Mutating a minibinder against Streptomyces cysteine dioxygenase type I

A tyrosine set in a surface loop, with an aspartate next to it, is the landmark of this site on cysteine dioxygenase type I from Streptomyces. The starting binder is a helical miniprotein of 63 residues.

Target sequence: MNSDSDLQIAGDLLEVQHLLRPAREHPATVAEFVGLARSIAGDRSRWAPLVQYDATTRWYHRLLSVPPTPGSARAGETPLGYDVWLLSWIPGQGSGLHDHGLSSGVLTVLDGELTERTDRGKRTLGPGAQRVFAPGYVHEVVNDSLEPAVSLHIYYPGLTDMPMHSAQCAPAEATV

Starting binder: MKDLNEQVVDLIMLIFETFKEKGKKEEQKEFVKKIIKIQNRSKEEILEALKEFWREHGYEDYF

The predicted pose of the binder on its target:
Amino acid sequence: MNSDSDLQIAGDLLEVQHLLRPAREHPATVAEFVGLARSIAGDRSRWAPLVQYDATTRWYHRLLSVPPTPGSARAGETPLGYDVWLLSWIPGQGSGLHDHGLSSGVLTVLDGELTERTDRGKRTLGPGAQRVFAPGYVHEVVNDSLEPAVSLHIYYPGLTDMPMHSAQCAPAEATV
Amino acid sequence: MKDLNEQVVDLIMLIFETFKEKGKKEEQKEFVKKIIKIQNRSKEEILEALKEFWREHGYEDYF
Repeated sequence: MNSDSDLQIAGDLLEVQHLLRPAREHPATVAEFVGLARSIAGDRSRWAPLVQYDATTRWYHRLLSVPPTPGSARAGETPLGYDVWLLSWIPGQGSGLHDHGLSSGVLTVLDGELTERTDRGKRTLGPGAQRVFAPGYVHEVVNDSLEPAVSLHIYYPGLTDMPMHSAQCAPAEATV
Repeated sequence: MKDLNEQVVDLIMLIFETFKEKGKKEEQKEFVKKIIKIQNRSKEEILEALKEFWREHGYEDYF
């Protein structure tokens, strides 16, 4: 794949070619985003050297941002962008109760353990666990464990529209 | 030269690693409760509280 927009995207295509299902820079399905997250998680060299912590709030870093591409998209069906975030969580740190607005989310735990809380109960998420969230899904994520944790978050469509409307869904809002 | 956040984080990680390595699970739980209690304070206040916590558990406060 080395023609058309591929010269600009060829590197991007190579970056995502090892994903479970995606064939393109813009994965089209939740399953493809789950695969992207697994691919990144499985290659520690892409994230582990970047991990830092903040003493008072979650640390975050935008690992990848893919803007919407007007390329070969059909009229009225423009591929939406997506963002990939790396977060760390010292015990006690949490997101607070929130949703993701108009975006879907894929949460993948990379190290340590996180707890997801909803009005229906709790779920413990260990390394490799993944959660997929539809738009409007309300939850809280917290490190209730005894060790630091690291997680990967994909928002699809990306943060280009309304990350602030989902309150704490987009950790990029908080800085430390 | 370490900034204040690095000093706080380094001490936090030292305490976690020390208690984990020595198998002091109850002390780990106590430490997590401490972190939660103080995490909304200033980083300078957090650092001082962590140093005090460390000393209370019988460790040197040399940092």

The binder's first helix lies across target Y53, D54, A55, I90, P91, E147 and P148. Its second helix meets target I90, P91, G92 and L146, and its third reaches target D54 and T56. Every structure and every change in binding described here is a computer prediction, and none has been measured. Each design is made from the template, meaning the best design so far.

Design 1. Binder V8, in the first helix, rests against target A55. What does the extra carbon of V8I do? Result: Computed binding goes down, and the template is unchanged. I8 still meets target A55, but binder N5 loses its hydrogen bond to the target Y53 backbone and its contact with D54, while binder I35 leaves target I90. The larger side chain may nudge the binder out of its seat.

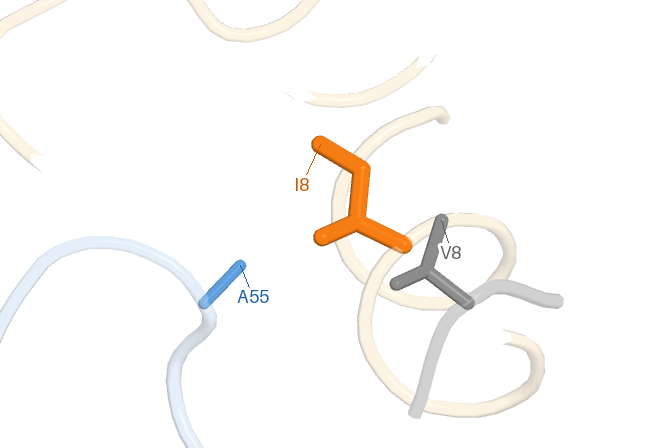
V8I beside target A55, with the old side chain in gray, the new one in orange and the target in blue. Only one of the repeated predictions is pictured each time, with dashes for its possible hydrogen bonds; the text follows the consensus of the predictions, so the two can differ.

Design 2. Binder K43, in the third helix, forms a salt bridge with target D54 and leans on T56. What follows when K43E reverses its charge? Result: The design is a poorer predicted binder, so K43 stays. E43 only grazes target T56, and the salt bridge is gone. Binder N5 again loses target Y53 and D54, and binder I12 loses target I90. A carboxylate here probably repels the aspartate that lysine attracts.

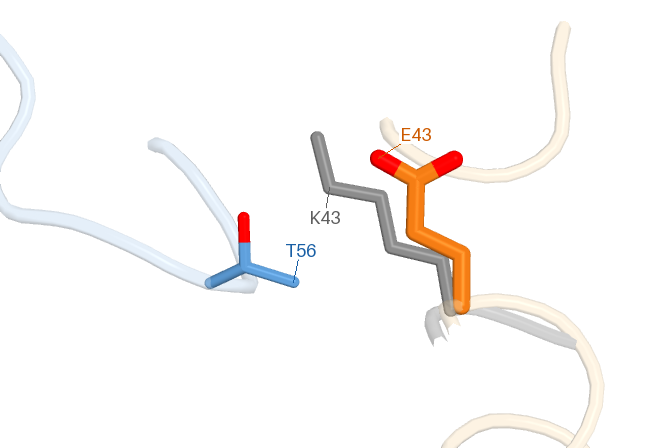
K43E near target T56, with the old binder overlaid on the new pose.

Design 3. In the first helix, binder V9 touches target Y53, D54 and A55, while binder F16 covers target P91 and P148. How do V9M and F16R fare together? Result: The modelled interface deteriorates sharply, and both mutations are dropped. The binder can no longer be placed reliably. Methionine may be too long for valine's space, or arginine too polar for the proline rings, but the two effects cannot be separated.

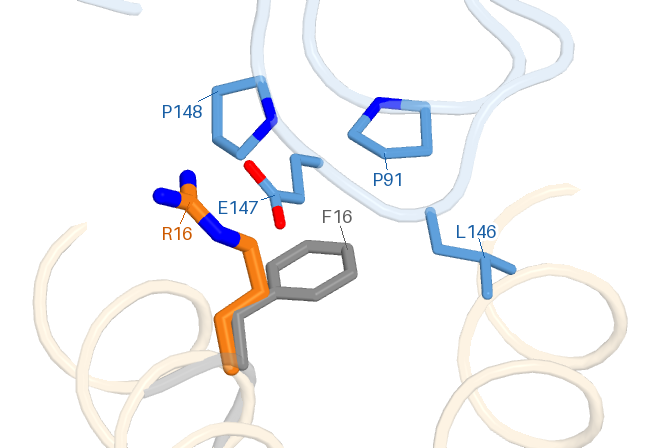
F16R overlaid on the template's pose, with target P91, L146, E147 and P148.

Design 4. Binder N5 hydrogen bonds to the backbone of target Y53 and A55 and touches D54, the same stretch that binder V9 lies against. What happens with N5F and V9I? Result: The pair is predicted to be very damaging and is not kept. No dependable pose emerges. Phenylalanine cannot make the hydrogen bonds of an amide side chain, which is a plausible cause, although added bulk at position 9 could also contribute.

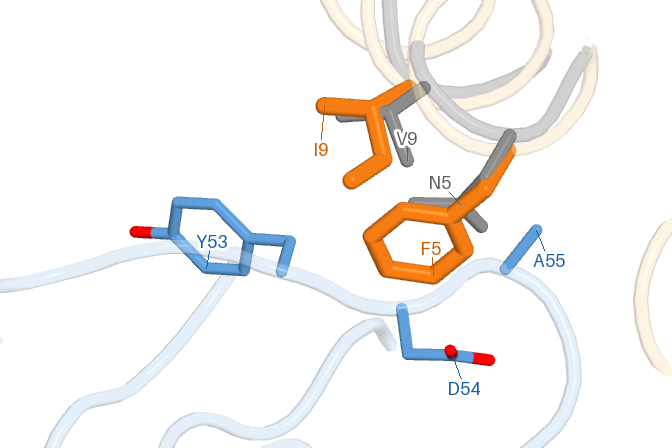
N5F and V9I overlaid on the template's pose, with target Y53, D54 and A55.

Design 5. Binder I36, in the second helix, sits against target G92. What is the effect of shortening it with I36A? Result: Computed binding goes down steeply, so I36 remains. The binder's position becomes uncertain. Glycine has no side chain to offer, so the binder probably has to reach all the way to the target backbone here, and alanine would fall short.

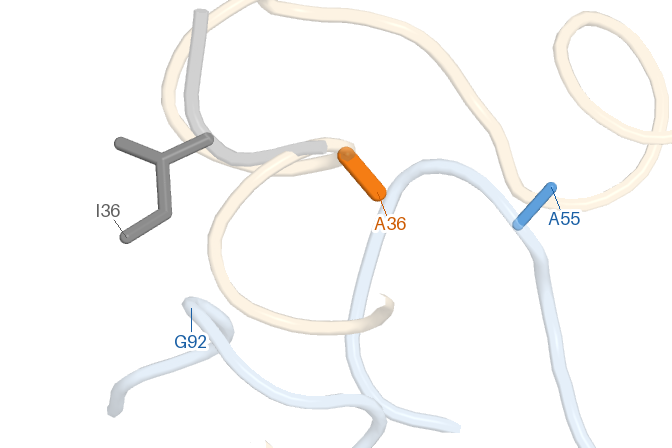
I36A overlaid on the template's pose, with target A55 and G92.

Design 6. Binder M13 lies among target Y53, I90 and P148, and binder I35 touches target I90 from the second helix. What comes of making both aromatic with M13F and I35Y? Result: The modelled interface improves, and this design becomes the template. F13 contacts target Y53 and P148, while Y35 keeps the contact with target I90 and adds a hydrogen bond to the A55 backbone. Binder N5 and V9 no longer touch target D54. The gain may come from a rigid ring against tyrosine and proline, from the new hydrogen bond, or from both.

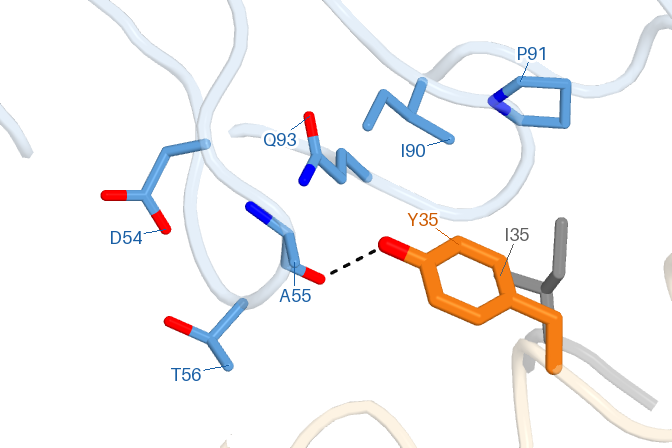
I35Y among target D54, A55, T56, I90, P91 and Q93.

Design 7. With binder F13 against target Y53 and P148, and binder I36 against target G92, what do F13H and I36F do? Result: The design is predicted to bind far worse and is set aside. Its placement is too uncertain to reveal contacts. Histidine is more polar than phenylalanine and may suit the nonpolar patch less well, while a ring at position 36 may crowd the target's glycine.

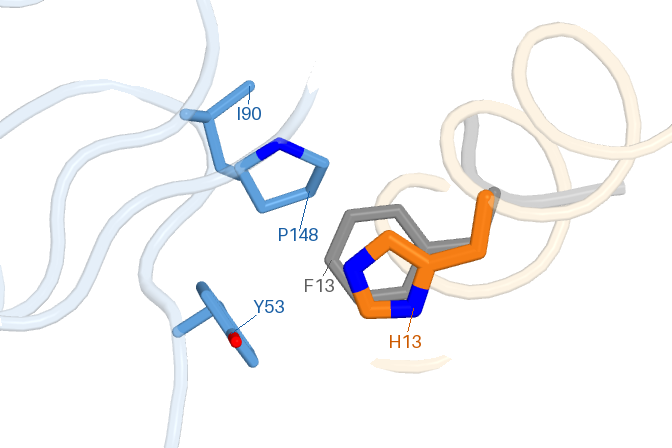
F13H with target Y53, I90 and P148.

Design 8. Binder K20, in the first helix, lies along target E147 and forms a salt bridge with it. What if K20R is paired with F13S, which removes the ring facing target Y53 and P148? Result: This is a much poorer predicted binder, and the template stands. R20 preserves the salt bridge, but S13 has no consistent contact with the target. Binder Q28 gains a hydrogen bond to target E147, and binder K43 now touches target A55. Since the charge pair survives, the missing ring is the likelier cause, though neither mutation is tested alone.

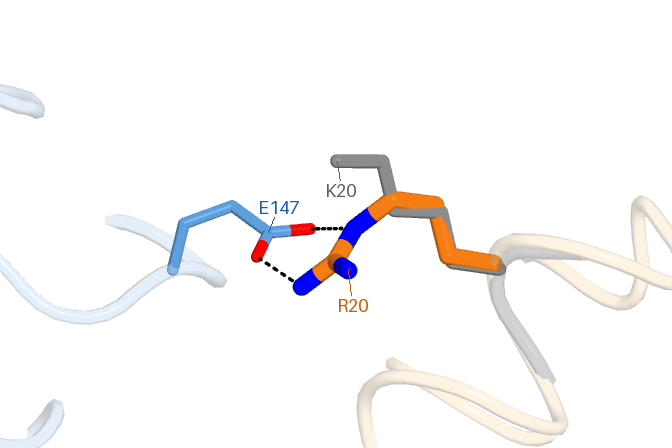
K20R near target E147, with the old binder overlaid on the new pose.

Design 9. Binder K43 still pairs with target D54 and touches T56. How does the short acidic side chain of K43D behave there? Result: Computed binding goes down by a large margin, and lysine is retained. D43 merely brushes target A55 and T56. Binder N5 exchanges its hydrogen bond to the target Y53 backbone for one to D54, and binder V9 regains target D54. Together with K43E, this suggests that a negative charge is unwelcome opposite the target's aspartate.

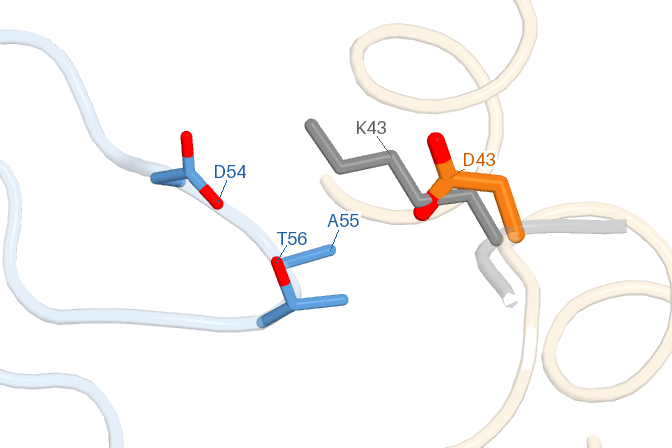
K43D with target D54, A55 and T56.

Design 10. What happens when F13V shrinks the binder side chain on target Y53 and P148, and K43F puts a ring in place of the lysine on target D54 and T56? Result: The modelled interface deteriorates greatly, and neither mutation is carried forward. The prediction settles on no clear arrangement. Valine may not span the patch that F13 covers, and phenylalanine cannot form a salt bridge, so either could be responsible.

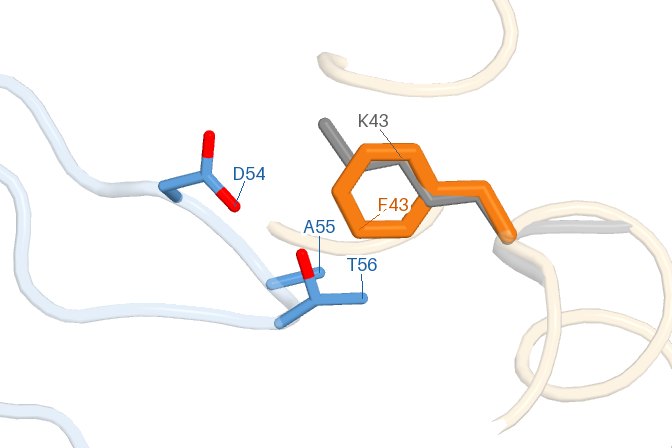
K43F overlaid on the template's pose, with target D54, A55 and T56.

Design 11. In the template's second helix, I36 touches target G92 and Q39 hydrogen bonds to the backbone of target P91. How do I36Y and Q39L affect the design? Result: It is predicted to bind much worse and is discarded. There is no trustworthy pose to inspect. Leucine gives up the side-chain hydrogen bond, and tyrosine may be too bulky against the target's glycine, as suspected for I36F.

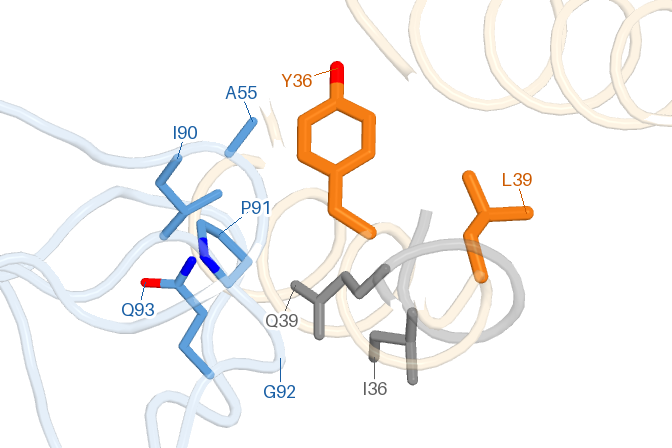
I36Y and Q39L overlaid on the template's pose, with target A55, I90, P91, G92 and Q93.

Design 12. Binder E17 has no regular partner on the target, whereas F13, one helical turn away, meets target Y53 and P148. What do F13R and E17D bring? Result: The combination is predicted to be severely damaging, leaving the template as it is. The binder's placement is unresolved. A charged arginine on a largely nonpolar patch seems the more probable cause, although aspartate also tends to favor a helix less than glutamate does.

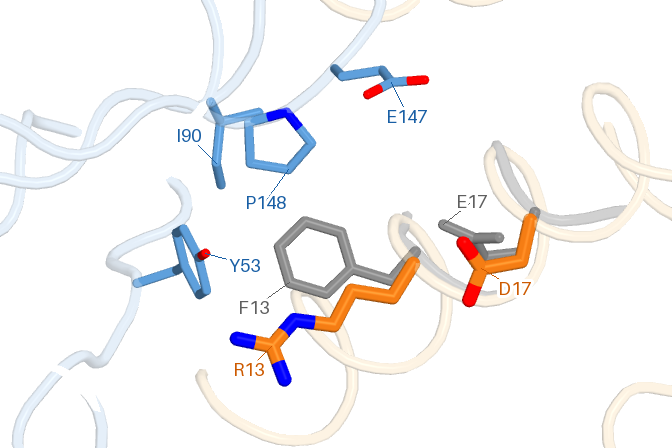
F13R and E17D with target Y53, I90, E147 and P148.

Design 13. Binder Q39 offers its amide to the backbone of target P91. What does Q39H do on its own? Result: Computed binding goes down markedly, so glutamine stays. With no reliable pose, the contacts cannot explain the loss. One possibility is that histidine's stiff ring fits this space less well than a flexible glutamine.

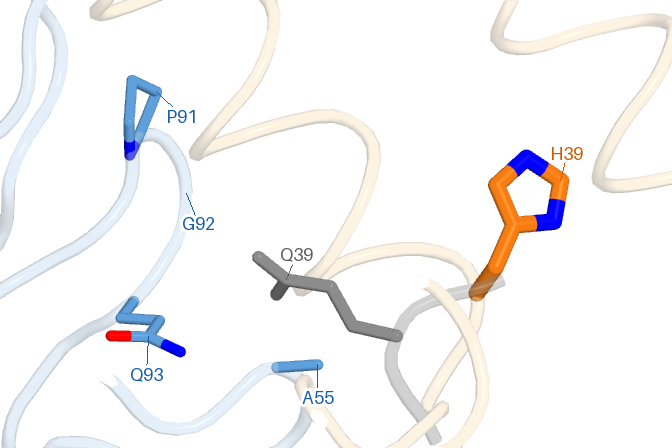
Q39H overlaid on the template's pose, with target A55, P91, G92 and Q93.

Design 14. Binder K20 pairs with target E147, and binder Y35 touches target I90 while hydrogen bonding to the A55 backbone. What is the outcome of K20W with Y35F? Result: The design is a far poorer predicted binder and is not adopted. It has no well-defined position on the target. The mutations remove both the charge needed for the salt bridge and the hydroxyl needed for the hydrogen bond, and either loss may matter.

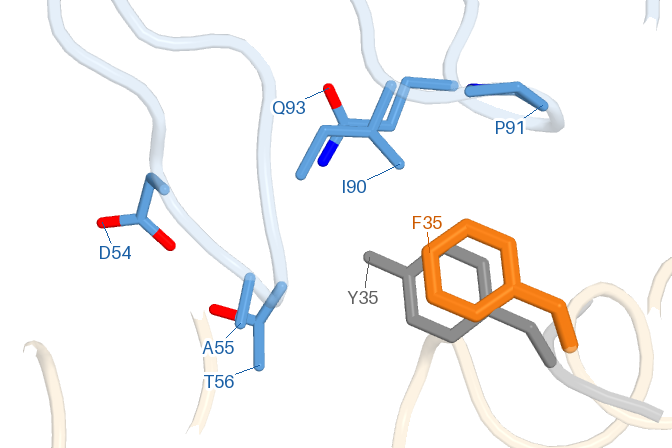
Y35F overlaid on the template's pose, with target D54, A55, T56, I90, P91 and Q93.

Design 15. In the template, binder F16 lies against target P91 and L146. What happens when F16L trades its ring for a smaller branched side chain? Result: The mutation is predicted to be highly advantageous, and this design becomes the template. L16 keeps the contact with target P91. Elsewhere, binder F13 gains target I90, binder Y35 adds a hydrogen bond to target Q93, and binder K25 touches target L146 as binder V32 leaves it. Leucine stays nonpolar while taking less room, which may let the neighboring side chains settle more closely.

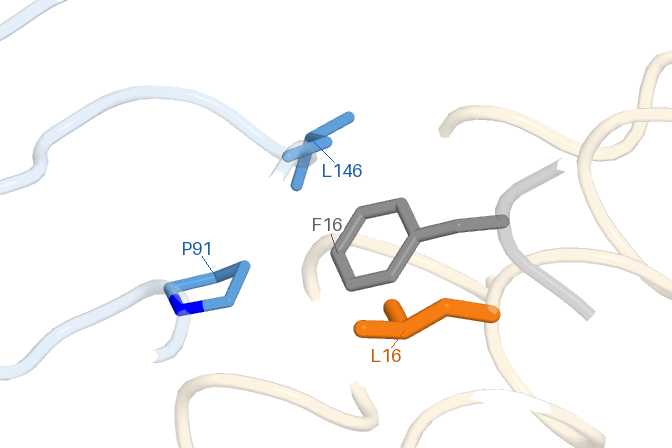
F16L with target P91 and L146.

Design 16. Binder N5 hydrogen bonds to the backbone of target Y53 and A55, while binder Q39 now only skims target A55, T56, T57 and Q93. What do the larger side chains of N5Q and Q39Y do? Result: The modelled interface deteriorates substantially, and both are rejected. The binder adopts a different pose, in which neither Q5 nor Y39 holds a consistent target contact. Glutamine may overshoot the backbone groups that asparagine reaches, or tyrosine may be too large at position 39.

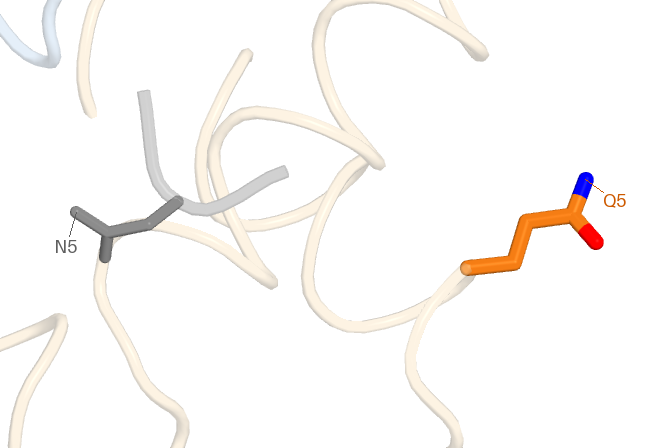
N5Q, with the old binder overlaid on the new pose and no target residue near enough to draw.

The best design overall is design 15, which carries M13F, F16L and I35Y. It is predicted to bind far better than the starting binder, and its interface is modelled with confidence.

Final binder: MKDLNEQVVDLIFLILETFKEKGKKEEQKEFVKKYIKIQNRSKEEILEALKEFWREHGYEDYF

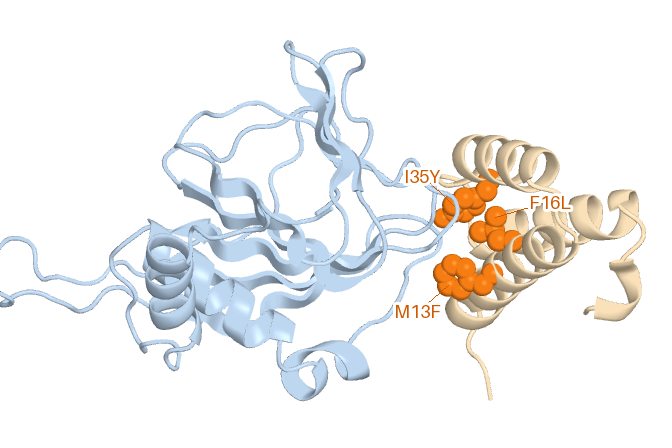
The whole final complex, with the target in pale blue, the binder in pale orange and the side chains that differ from the start as orange spheres.

What does this target want from a binder? The predictions favor a nonpolar center with carefully sized side chains. Binder F13 covers target Y53, I90 and P148, supported by binder V8, V9, I12 and V32. Against target P91, leucine at position 16 is strongly preferred to phenylalanine, and against target G92, isoleucine at position 36 is strongly preferred to alanine.

Around that center, they favor polar side chains that reach the target's loops: binder N5 for the backbone of target Y53 and A55, and binder Y35 for the target A55 backbone and Q93. Binder lysines 20 and 43 complement the target's acidic E147 and D54.

Single mutations argue against an acid at binder position 43, isoleucine at 8 and histidine at 39. Paired mutations, where the cause is less certain, also warn against small or polar residues at 13, aromatic rings at 36 and replacing N5.